Fitting a helix and a strand to an alpha/beta hydrolase

An exposed beta strand poses a double chemical problem: its backbone needs hydrogen-bond partners, while the side chains around it need suitable cover. This site, on an alpha/beta hydrolase from Actinomadura, offered such a strand amid aliphatic and aromatic surfaces, with arginines near one end.

Target sequence: MSRLRLFRHTVPLMLVAAMVAVAPPARAGTNVHEGSIDGAPYRVEVPSHWNGTLLLWSHGAYSLEFPAPSEIALTNHPATKQWLLDHGYALAASQYRTARGWGVVESGLKDQIGLLDWFTANIGKPRRTISAGASAGGLVAALCVRLRWDTRG

Starting binder, a 65-residue minibinder: MTIDEFEKLFDKKMIKILKKLEEDDDDDDDDEPREPLTMEMQLPGDGGQIYTAAMFVLNNNDDDD

Computed backbone of the complex, before any changes:
């Protein structure tokens, strides 16, 4: 039986599998996770002393007048982001598959829920989740609550 | 009010709520969701376009030890 020749394939999934087994180092500072889920870029920042609360931030529609930032926005302002991290909040945001025009709310909902599922599977189930957003992202945030935290309406 | 001023006000209110939640974390009066923070502002010059911000606090519990 030839066993060695099957290992010529690249092992990009080995990196993914290793991530499943390893908790990030829990020291000073913040662990940053970046990637893509179903074509939607995301950013997650987890402080070393995570307090168990996740802020799932939903951005609004981008345009020529309000362009997408180079770093995925986790809050309205950098000072707010820093305060949250300093107080142990984990932060997560998708940049959505469609961040412009008609698809922002539908894509935002799907991609934020997918990111929440990713966070739960790869980091941990939050004790408390803050769903928040501005502009069209306020609507995305509300729809995430309705879909995931079934509070009957 | 400008969008920037609106967003700073929202962030200030959000932080105030979060500070209160941190103070009450050991005090389980109930597990009911906190009332959401919602804010709206009419944008000038665009015939009533609305700029919004919202925050919802959700506890993830099977609840009960």
């Amino acid at each position: 039986m030839s066993r060695l020749r099957l290992f010529r394939h690249t092992v990009p999934l080995m990196l993914v599998a290793a991530m499943v087994a390893v908790a990030p180092p829990a020291r000073a500072g913040t662990n940053v996770h970046e990637g893509s889920i179903d074509g939607a870029p995301y950013r997650v920042e987890v402080p070393s002393h995570w307090n168990g609360t996740l802020l799932l931030w939903s951005h609004g529609a981008y345009s020529l007048e309000f362009p997408a930032p180079s770093e995925i926005a986790l809050t309205n302002h950098p000072a707010t982001k820093q305060w949250l991290l300093d107080h142990g909040y984990a932060l997560a945001a998708s940049q959505y598959r469609t961040a412009r025009g008609w698809g922002v709310v539908e894509s935002g909902l799907k991609d934020q829920i997918g990111l929440l599922d990713w966070f739960t599977a790869n980091i941990g189930k939050p004790r408390r989740t803050i769903s928040a957003g501005a502009s069209a992202g306020g609507l995305v945030a509300a729809l995430c609550v309705r879909l995931r935290w079934d509070t009957r309406g | 009010m400008t969008i920037d001023e609106f967003e700073k006000l929202f962030d200030k209110k959000m932080i105030k709520i979060l500070k209160k939640l941190e103070e009450d974390d050991d005090d389980d009066d109930d597990d009911e969701p906190r009332e959401p923070l919602t804010m709206e502002m009419q944008l000038p010059g665009d015939g009533g376009q609305i700029y919004t911000a919202a925050m919802f606090v959700l506890n993830n519990n099977d609840d009960d030890d």

All structures and binding outcomes here came from computation, and none was measured.

The binder's first helix lay across the target's Asn76, His77, Thr80, Trp83 and Tyr89. Its second strand paired with the target's backbone from Thr129 to Ser135, while binder Phe56 and Leu58 leaned on the target helix around Val145. Each step edited the working design, the best so far, and was compared with it. All edits were to the binder.

Step 1 combined p.Ile15Glu and p.Glu22Gln, and predicted affinity decreased sharply. In the binder's helix, Ile15 had packed against the target's Trp83, and Glu22 had hydrogen-bonded to its Tyr89. The variant could not be placed with confidence. A carboxylate is a poor cover for an indole ring, and an amide accepts hydrogen bonds less strongly than a carboxylate, so either edit could have contributed. Both were discarded.

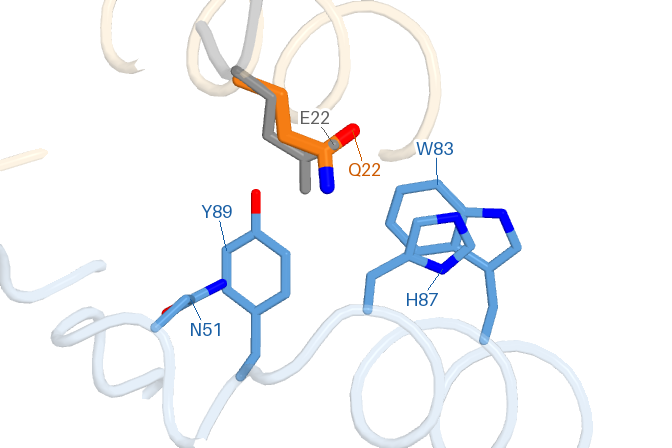
The p.Glu22Gln edit near target Trp83 and Tyr89, with the old side chain gray, the new one orange and target residues blue. These views use one predicted model apiece and draw its polar contacts as dashes; the description keeps to bonds found in a majority of the models.

With p.Asp28Glu, p.Asp29Lys and p.Ala54Lys in step 2, predicted affinity was essentially unchanged. The two loop positions had no lasting hold on the target before or after. In the strand, Lys54 kept the backbone hydrogen bond to target Gly133, and its longer side chain reached Gly138. The extra contact brought no evident benefit, and the starting design stayed.

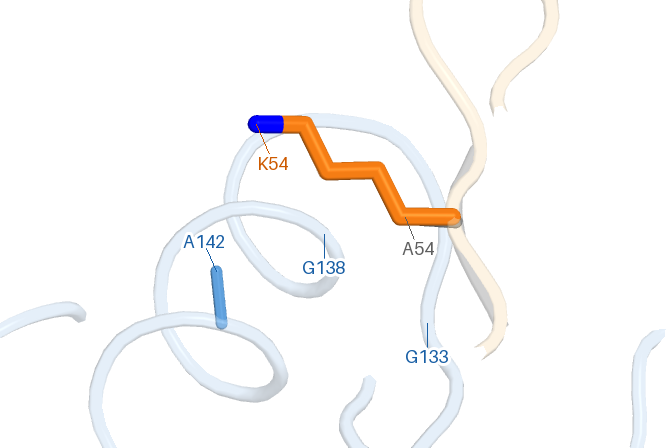
The p.Ala54Lys edit with target Gly133, Gly138 and Ala142.

Step 3 introduced p.Ile15Ala, p.Glu22Asn and p.Ala53Val, giving a variant predicted to bind far worse. No reliable complex emerged. Shortening both helix residues may have withdrawn them from target Trp83 and Tyr89, while valine added branching where the strand's Ala53 had met target Ala134. These effects could not be separated, and none of the edits was kept.

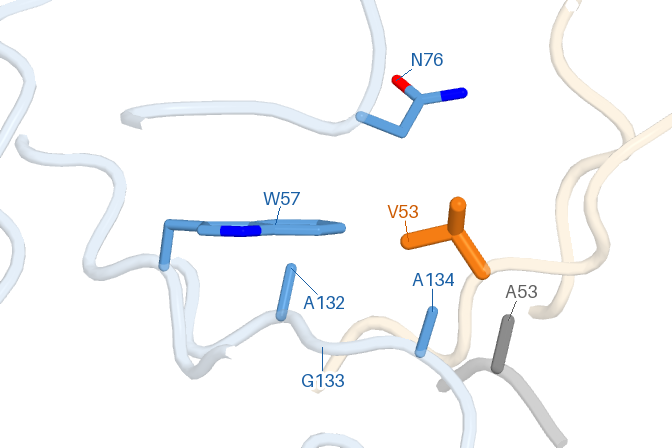
The p.Ala53Val edit among target Trp57, Asn76 and Ala134.

In step 4, p.Glu32Arg, p.Met55Leu and p.Val57Ser decreased predicted affinity and were set aside. Leu55 covered target Ile130 and Ala132 as methionine had, but Ser57 only grazed Arg128, against which valine had packed. Loop position 32 made no steady contact with either charge. Elsewhere, binder Leu18 lost target Trp83, Phe56 lost Ser131, and Leu58 lost Val145, suggesting a looser fit overall.

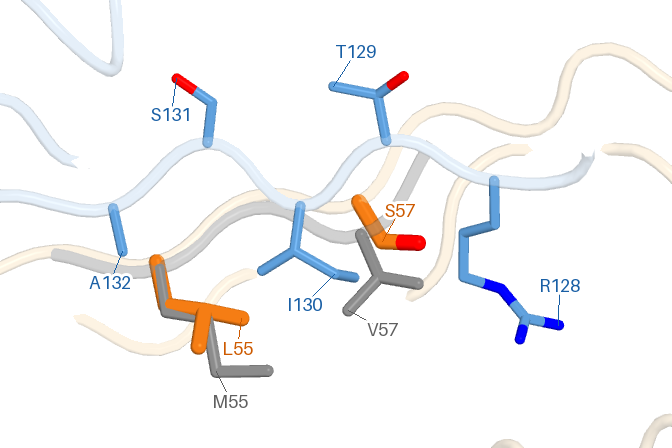
The p.Met55Leu and p.Val57Ser edits along target Arg128 to Ala132.

Step 5 brought together p.Pro36Leu, p.Ala53Gln and p.Ala54Lys, and the design was predicted to bind better. Gln53 retained the packing on target Ala134 and added a hydrogen bond to Asn76, which alanine's methyl group could not make. Lys54 again reached Gly138, and Leu36, in the first strand, brushed Ile130 where proline had made no steady contact. Binder Met14 also gained packing on the target's Leu55, though some contacts elsewhere were lost. Since Lys54 had appeared in step 2 without benefit, Gln53 was a plausible contributor, but it was not isolated. This became the working design.

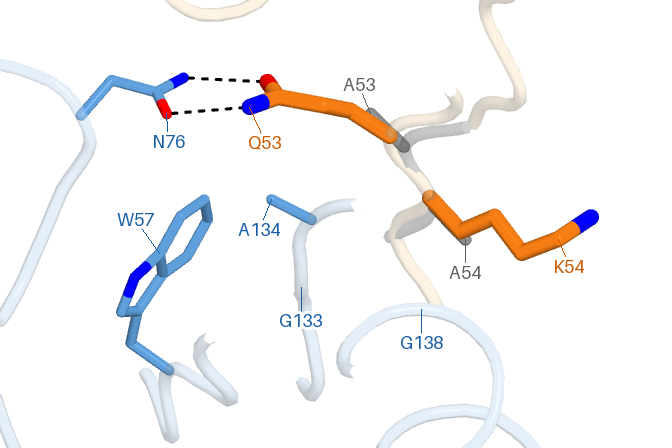
The p.Ala54Lys and p.Ala53Gln edits with target Asn76, Gly133, Ala134 and Gly138.

Step 6 tried p.Glu7Ala, p.Asp30Pro and p.Asn60Glu, with no appreciable change in predicted affinity. In the helix, Ala7 kept target Asn76 but lost His77, which instead hydrogen-bonded to binder Asp4 and Asp11. In the loops, Pro30 skimmed Trp149, and Glu60 formed a salt bridge with Arg128, whereas Asn60 had only grazed Thr129. Gains and losses may have balanced, and the edits were not retained.

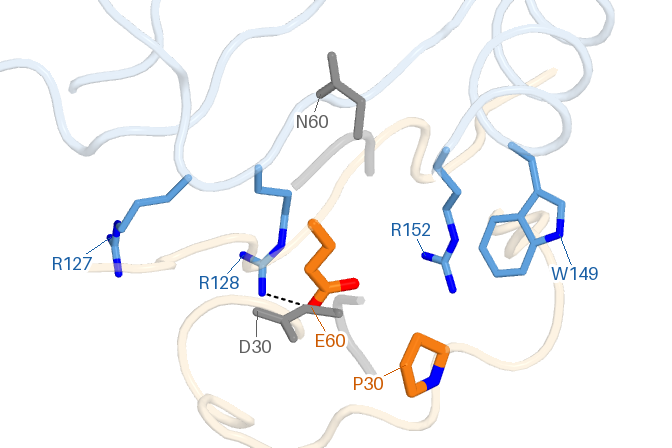
The p.Asn60Glu and p.Asp30Pro edits near target Arg128 and Trp149, with the old binder laid onto the new pose.

After p.Gln53Asp and p.Met55His in step 7, predicted affinity decreased greatly. The shorter, charged Asp53 lay against target Gly133 and Ala134 without the hydrogen bond to Asn76. His55 still touched Ile130 and Ala132, but put a polar ring on an aliphatic patch, and binder Leu18 lost Ile130. The likely cost was stripping water from polar groups without supplying partners. Both strand edits were dropped.

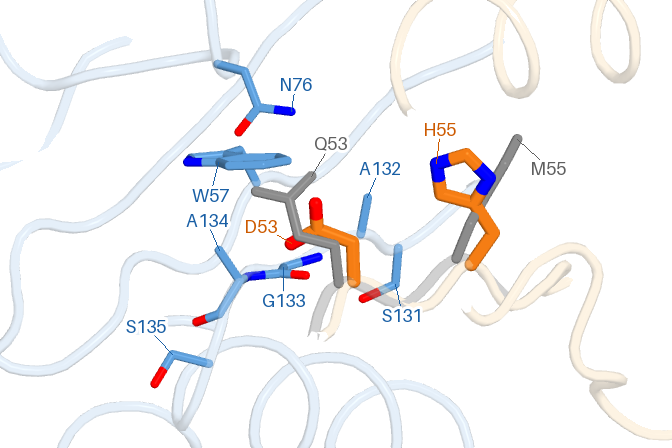
The p.Gln53Asp and p.Met55His edits with target Asn76, Ala132 and Ala134.

Step 8, comprising p.Ile3Lys, p.Asp4Asn and p.Asp62Glu, left predicted affinity about level. Near the start of the helix, Lys3 packed on target Phe66, which Ile3 did not steadily touch in the working design. Position 4 still only brushed His77, and position 62 in the tail stayed free. These peripheral changes were not carried forward.

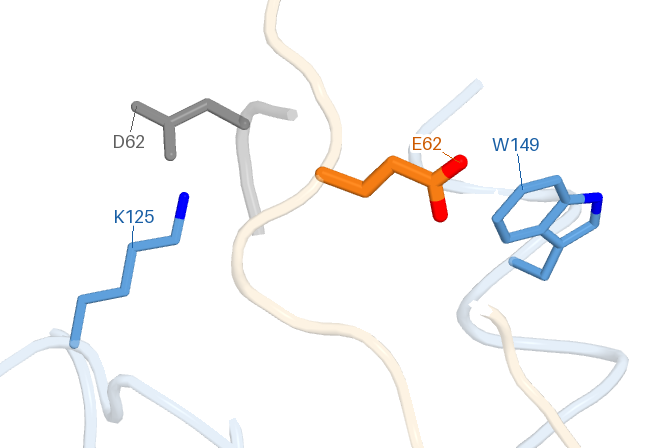
The p.Asp62Glu edit with target Lys125 and Trp149.

The step 9 variant, p.Ile3Val with p.Asp30Asn, was predicted to bind about as well as the working design, which remained in place. Neither position held the target before or after, so trimming a methylene and removing a loop charge presumably had little to disturb.

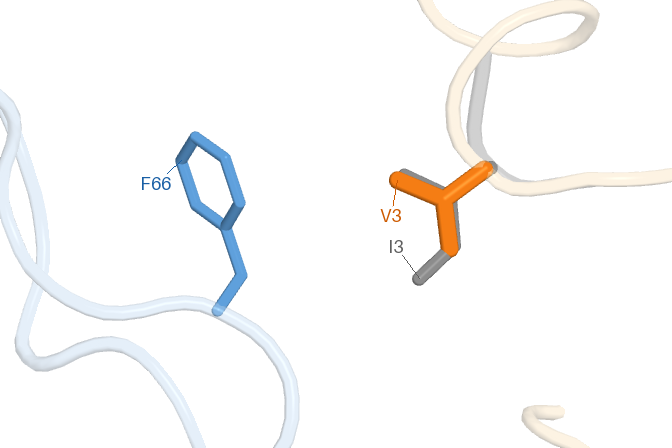
The p.Ile3Val edit with target Phe66.

Step 10 paired p.Leu18Pro with p.Glu22Ser, and the result was predicted to bind much worse. Leu18 had packed on target Tyr89 and Ile130, with Glu22 hydrogen-bonded to Tyr89; afterwards, the binder's placement was uncertain. Proline lacks the backbone hydrogen that a helix needs and may have bent this one, while serine was probably too short to reach the tyrosine. The pair was discarded.

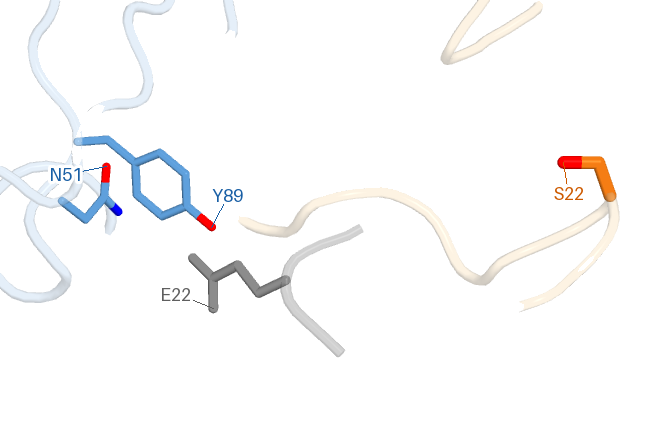
The p.Glu22Ser edit near target Asn51 and Tyr89, with the variant laid onto the earlier design's pose.

In step 11, p.Asp11Leu, p.Ile15Trp and p.Asn60Lys caused a large decrease in predicted affinity. Leu11 packed on target Ala79, Thr80 and Trp83, but could not replace the aspartate's hydrogen bonds to Asn76 and Thr80. The bulky Trp15 still met Trp83, while binder Lys19 lost that contact. Lys60 put a positive charge close to target Arg128. Lost hydrogen bonds, crowding and repulsion were all possible causes, and the edits were left behind.

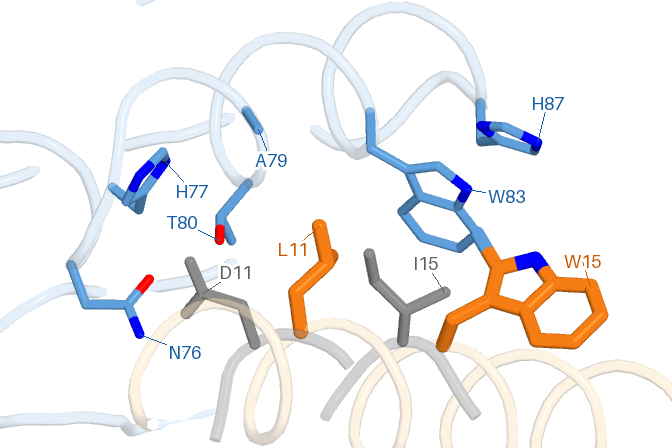
The p.Asp11Leu and p.Ile15Trp edits with target Asn76, Thr80 and Trp83.

Step 12 made p.Phe10Thr, p.Leu18Glu and p.Asn59Trp, and predicted affinity decreased steeply. No trustworthy pose remained. Phe10 had lightly touched target Trp57 and Asn76, and the strand's Asn59 had skirted Arg127 to Thr129. Putting a charge where Leu18 had covered Tyr89 and Ile130 was the most obvious chemical mismatch, though its share was unknown. Nothing was kept.

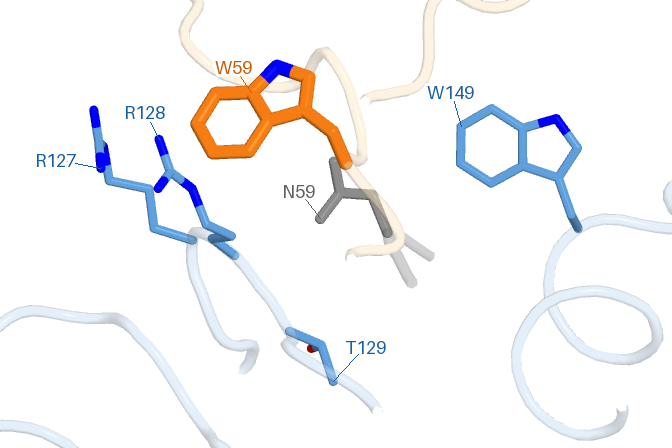
The p.Asn59Trp edit beside target Arg127, Arg128, Thr129 and Trp149.

With p.Val57Met and p.Leu58Trp in step 13, predicted affinity held steady. Met57 packed on target Arg128 and Ile130, where valine had made only glancing contacts. Trp58 preserved the backbone bond to Thr129 and packing on Val145 and Arg148, reaching Leu116 but giving up Ser131 and Cys144. There seemed to be room for larger side chains but no reward, and neither was adopted.

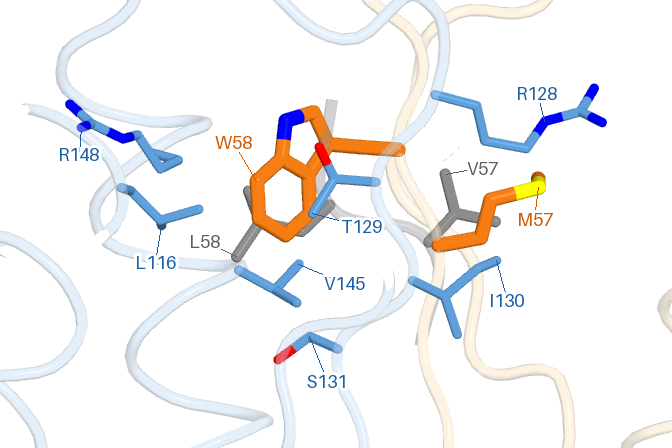
The p.Leu58Trp and p.Val57Met edits with target Leu116, Arg128, Ile130 and Val145.

Step 14 combined p.Phe10Leu, p.Lys19Phe and p.Lys54Asn in a variant predicted to bind far worse, which was dropped. Its position on the target could not be resolved confidently. Lys19 had packed on target Trp83 and Lys54 on Gly138, and asparagine tends to suit strands poorly. Phe10, despite its light target contacts, may have supported the binder's fold. The contacts did not single out a cause.

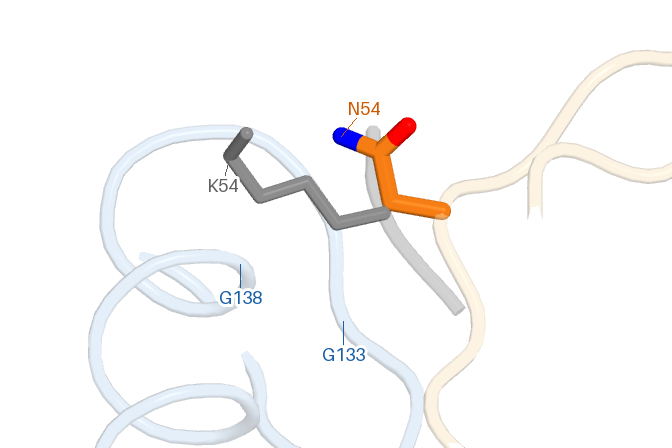
The p.Lys54Asn edit with target Gly133 and Gly138.

Step 15 tested p.Ile15Gln, p.Asp25Tyr and p.Val57Phe, and predicted affinity scarcely moved. Gln15 still packed on target Trp83, showing that a neutral polar residue could serve there. Around Arg128, the loop's Asp25 salt bridge and Leu21 packing were lost, while Phe57 gained packing, perhaps in compensation. The working design was unchanged.

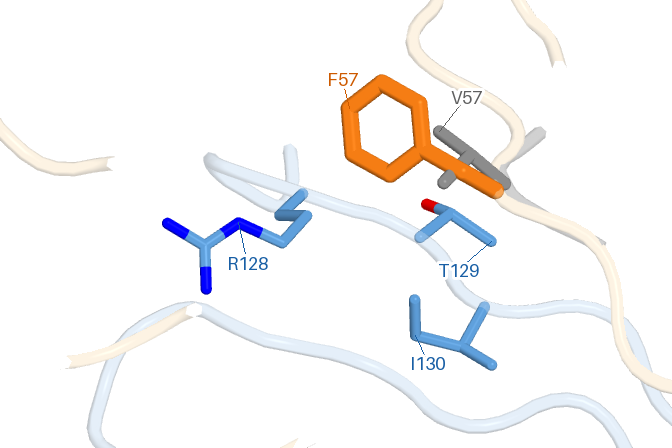
The p.Val57Phe edit with target Arg128, Thr129 and Ile130.

The edits of step 16, p.Lys19Val, p.Asp30Tyr and p.Val57His, also left predicted affinity much the same and were not kept. Val19 only brushed target Trp83, Tyr30 stayed as free as the aspartate, and His57 packed on Arg128 and Ile130. Binder Glu22 switched its hydrogen bond from Tyr89 to target Thr53, suggesting that this partnership was negotiable.

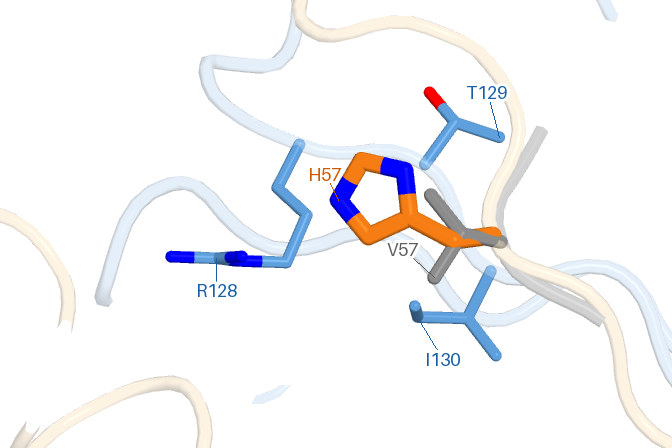
The p.Val57His edit with target Arg128, Thr129 and Ile130.

Step 17 applied p.Met55Leu and p.Val57Ser, and predicted affinity increased. Locally, little changed: Leu55 packed on target Ile130 and Ala132, and Ser57, like valine, barely engaged the strand. Elsewhere, binder Glu32 gained a salt bridge to Arg146 and packing on Trp149, and Asn59 hydrogen-bonded to Arg128, although Leu58 lost packing on Thr129 and Ser131. In step 4, the same pair had accompanied Arg32, which could not have made that salt bridge. This might explain the opposite outcomes, but the edits from step 5 also distinguished the two variants. This became the working design.

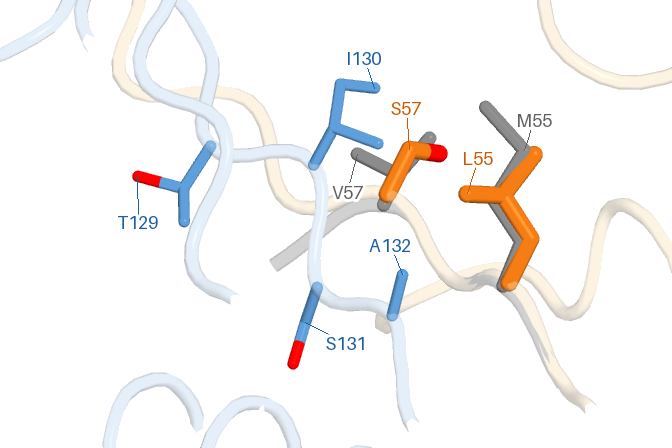
The p.Met55Leu and p.Val57Ser edits along target Thr129 to Ala132.

In step 18, p.Met14Asp, p.Asp31Leu and p.Asn60Asp produced a design predicted to bind much worse, and they were discarded. No dependable complex was obtained. Met14 had packed on the target's Leu55, a poor neighbor for a carboxylate, while Asp31 had only skimmed Trp149. Asn60 had packed on Lys125 and hydrogen-bonded to the backbones of Pro126 and Arg127, and aspartate lacks its side-chain donor. Either lost interaction could have mattered.

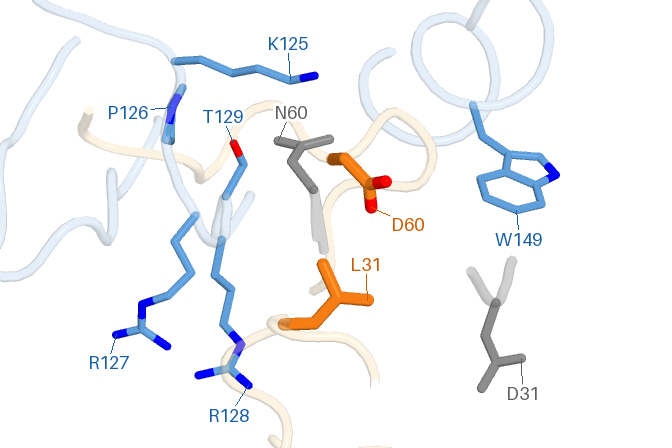
The p.Asn60Asp and p.Asp31Leu edits near target Lys125 to Thr129 and Trp149, with the variant laid onto the earlier design's pose.

The best design was therefore that of step 17, carrying p.Pro36Leu, p.Ala53Gln, p.Ala54Lys, p.Met55Leu and p.Val57Ser. It was predicted to bind better than the start, with a confidently modelled interface.

Final binder: MTIDEFEKLFDKKMIKILKKLEEDDDDDDDDEPRELLTMEMQLPGDGGQIYTQKLFSLNNNDDDD

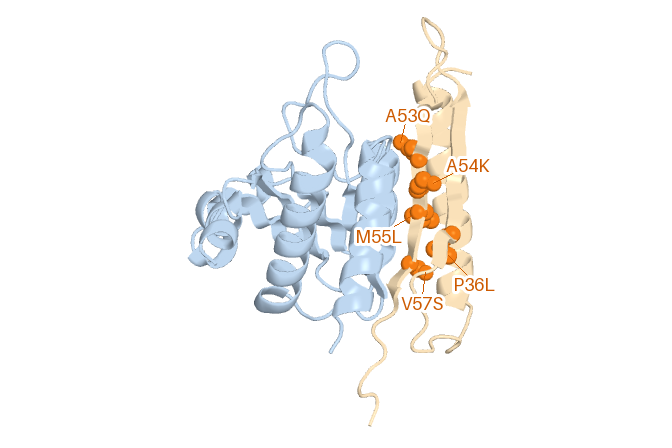
The final complex, with the target pale blue, the binder pale orange and side chains differing from the start as orange spheres.

For this target, the predictions favored a binder strand paired through positions 52, 54, 56 and 58 with target Ser135, Gly133, Ser131 and Thr129. They favored glutamine at 53 to reach Asn76, a nonpolar residue at 55 over Ile130 and Ala132, and large hydrophobic residues at 56 and 58 against Val145. Position 57 accepted varied side chains. In the helix, the preferred pattern was Asp11 bonded to Asn76 and Thr80, nonpolar Met14 and Leu18 against the target's Leu55, Tyr89 and Ile130, and a medium-sized, uncharged residue at 15 on Trp83. At the rim, they favored Glu32 facing Arg146 and Asn60 along the target's backbone.

Because edits came in groups, the cautions are inferences too. The predictions argued against acids at 14, 15, 18 or 53, histidine at 55, proline within the helix, and positive charges at 32 or 60 near the target's arginines. Every variant replacing Phe10 or Glu22 also fared poorly, so both are best retained until tested alone.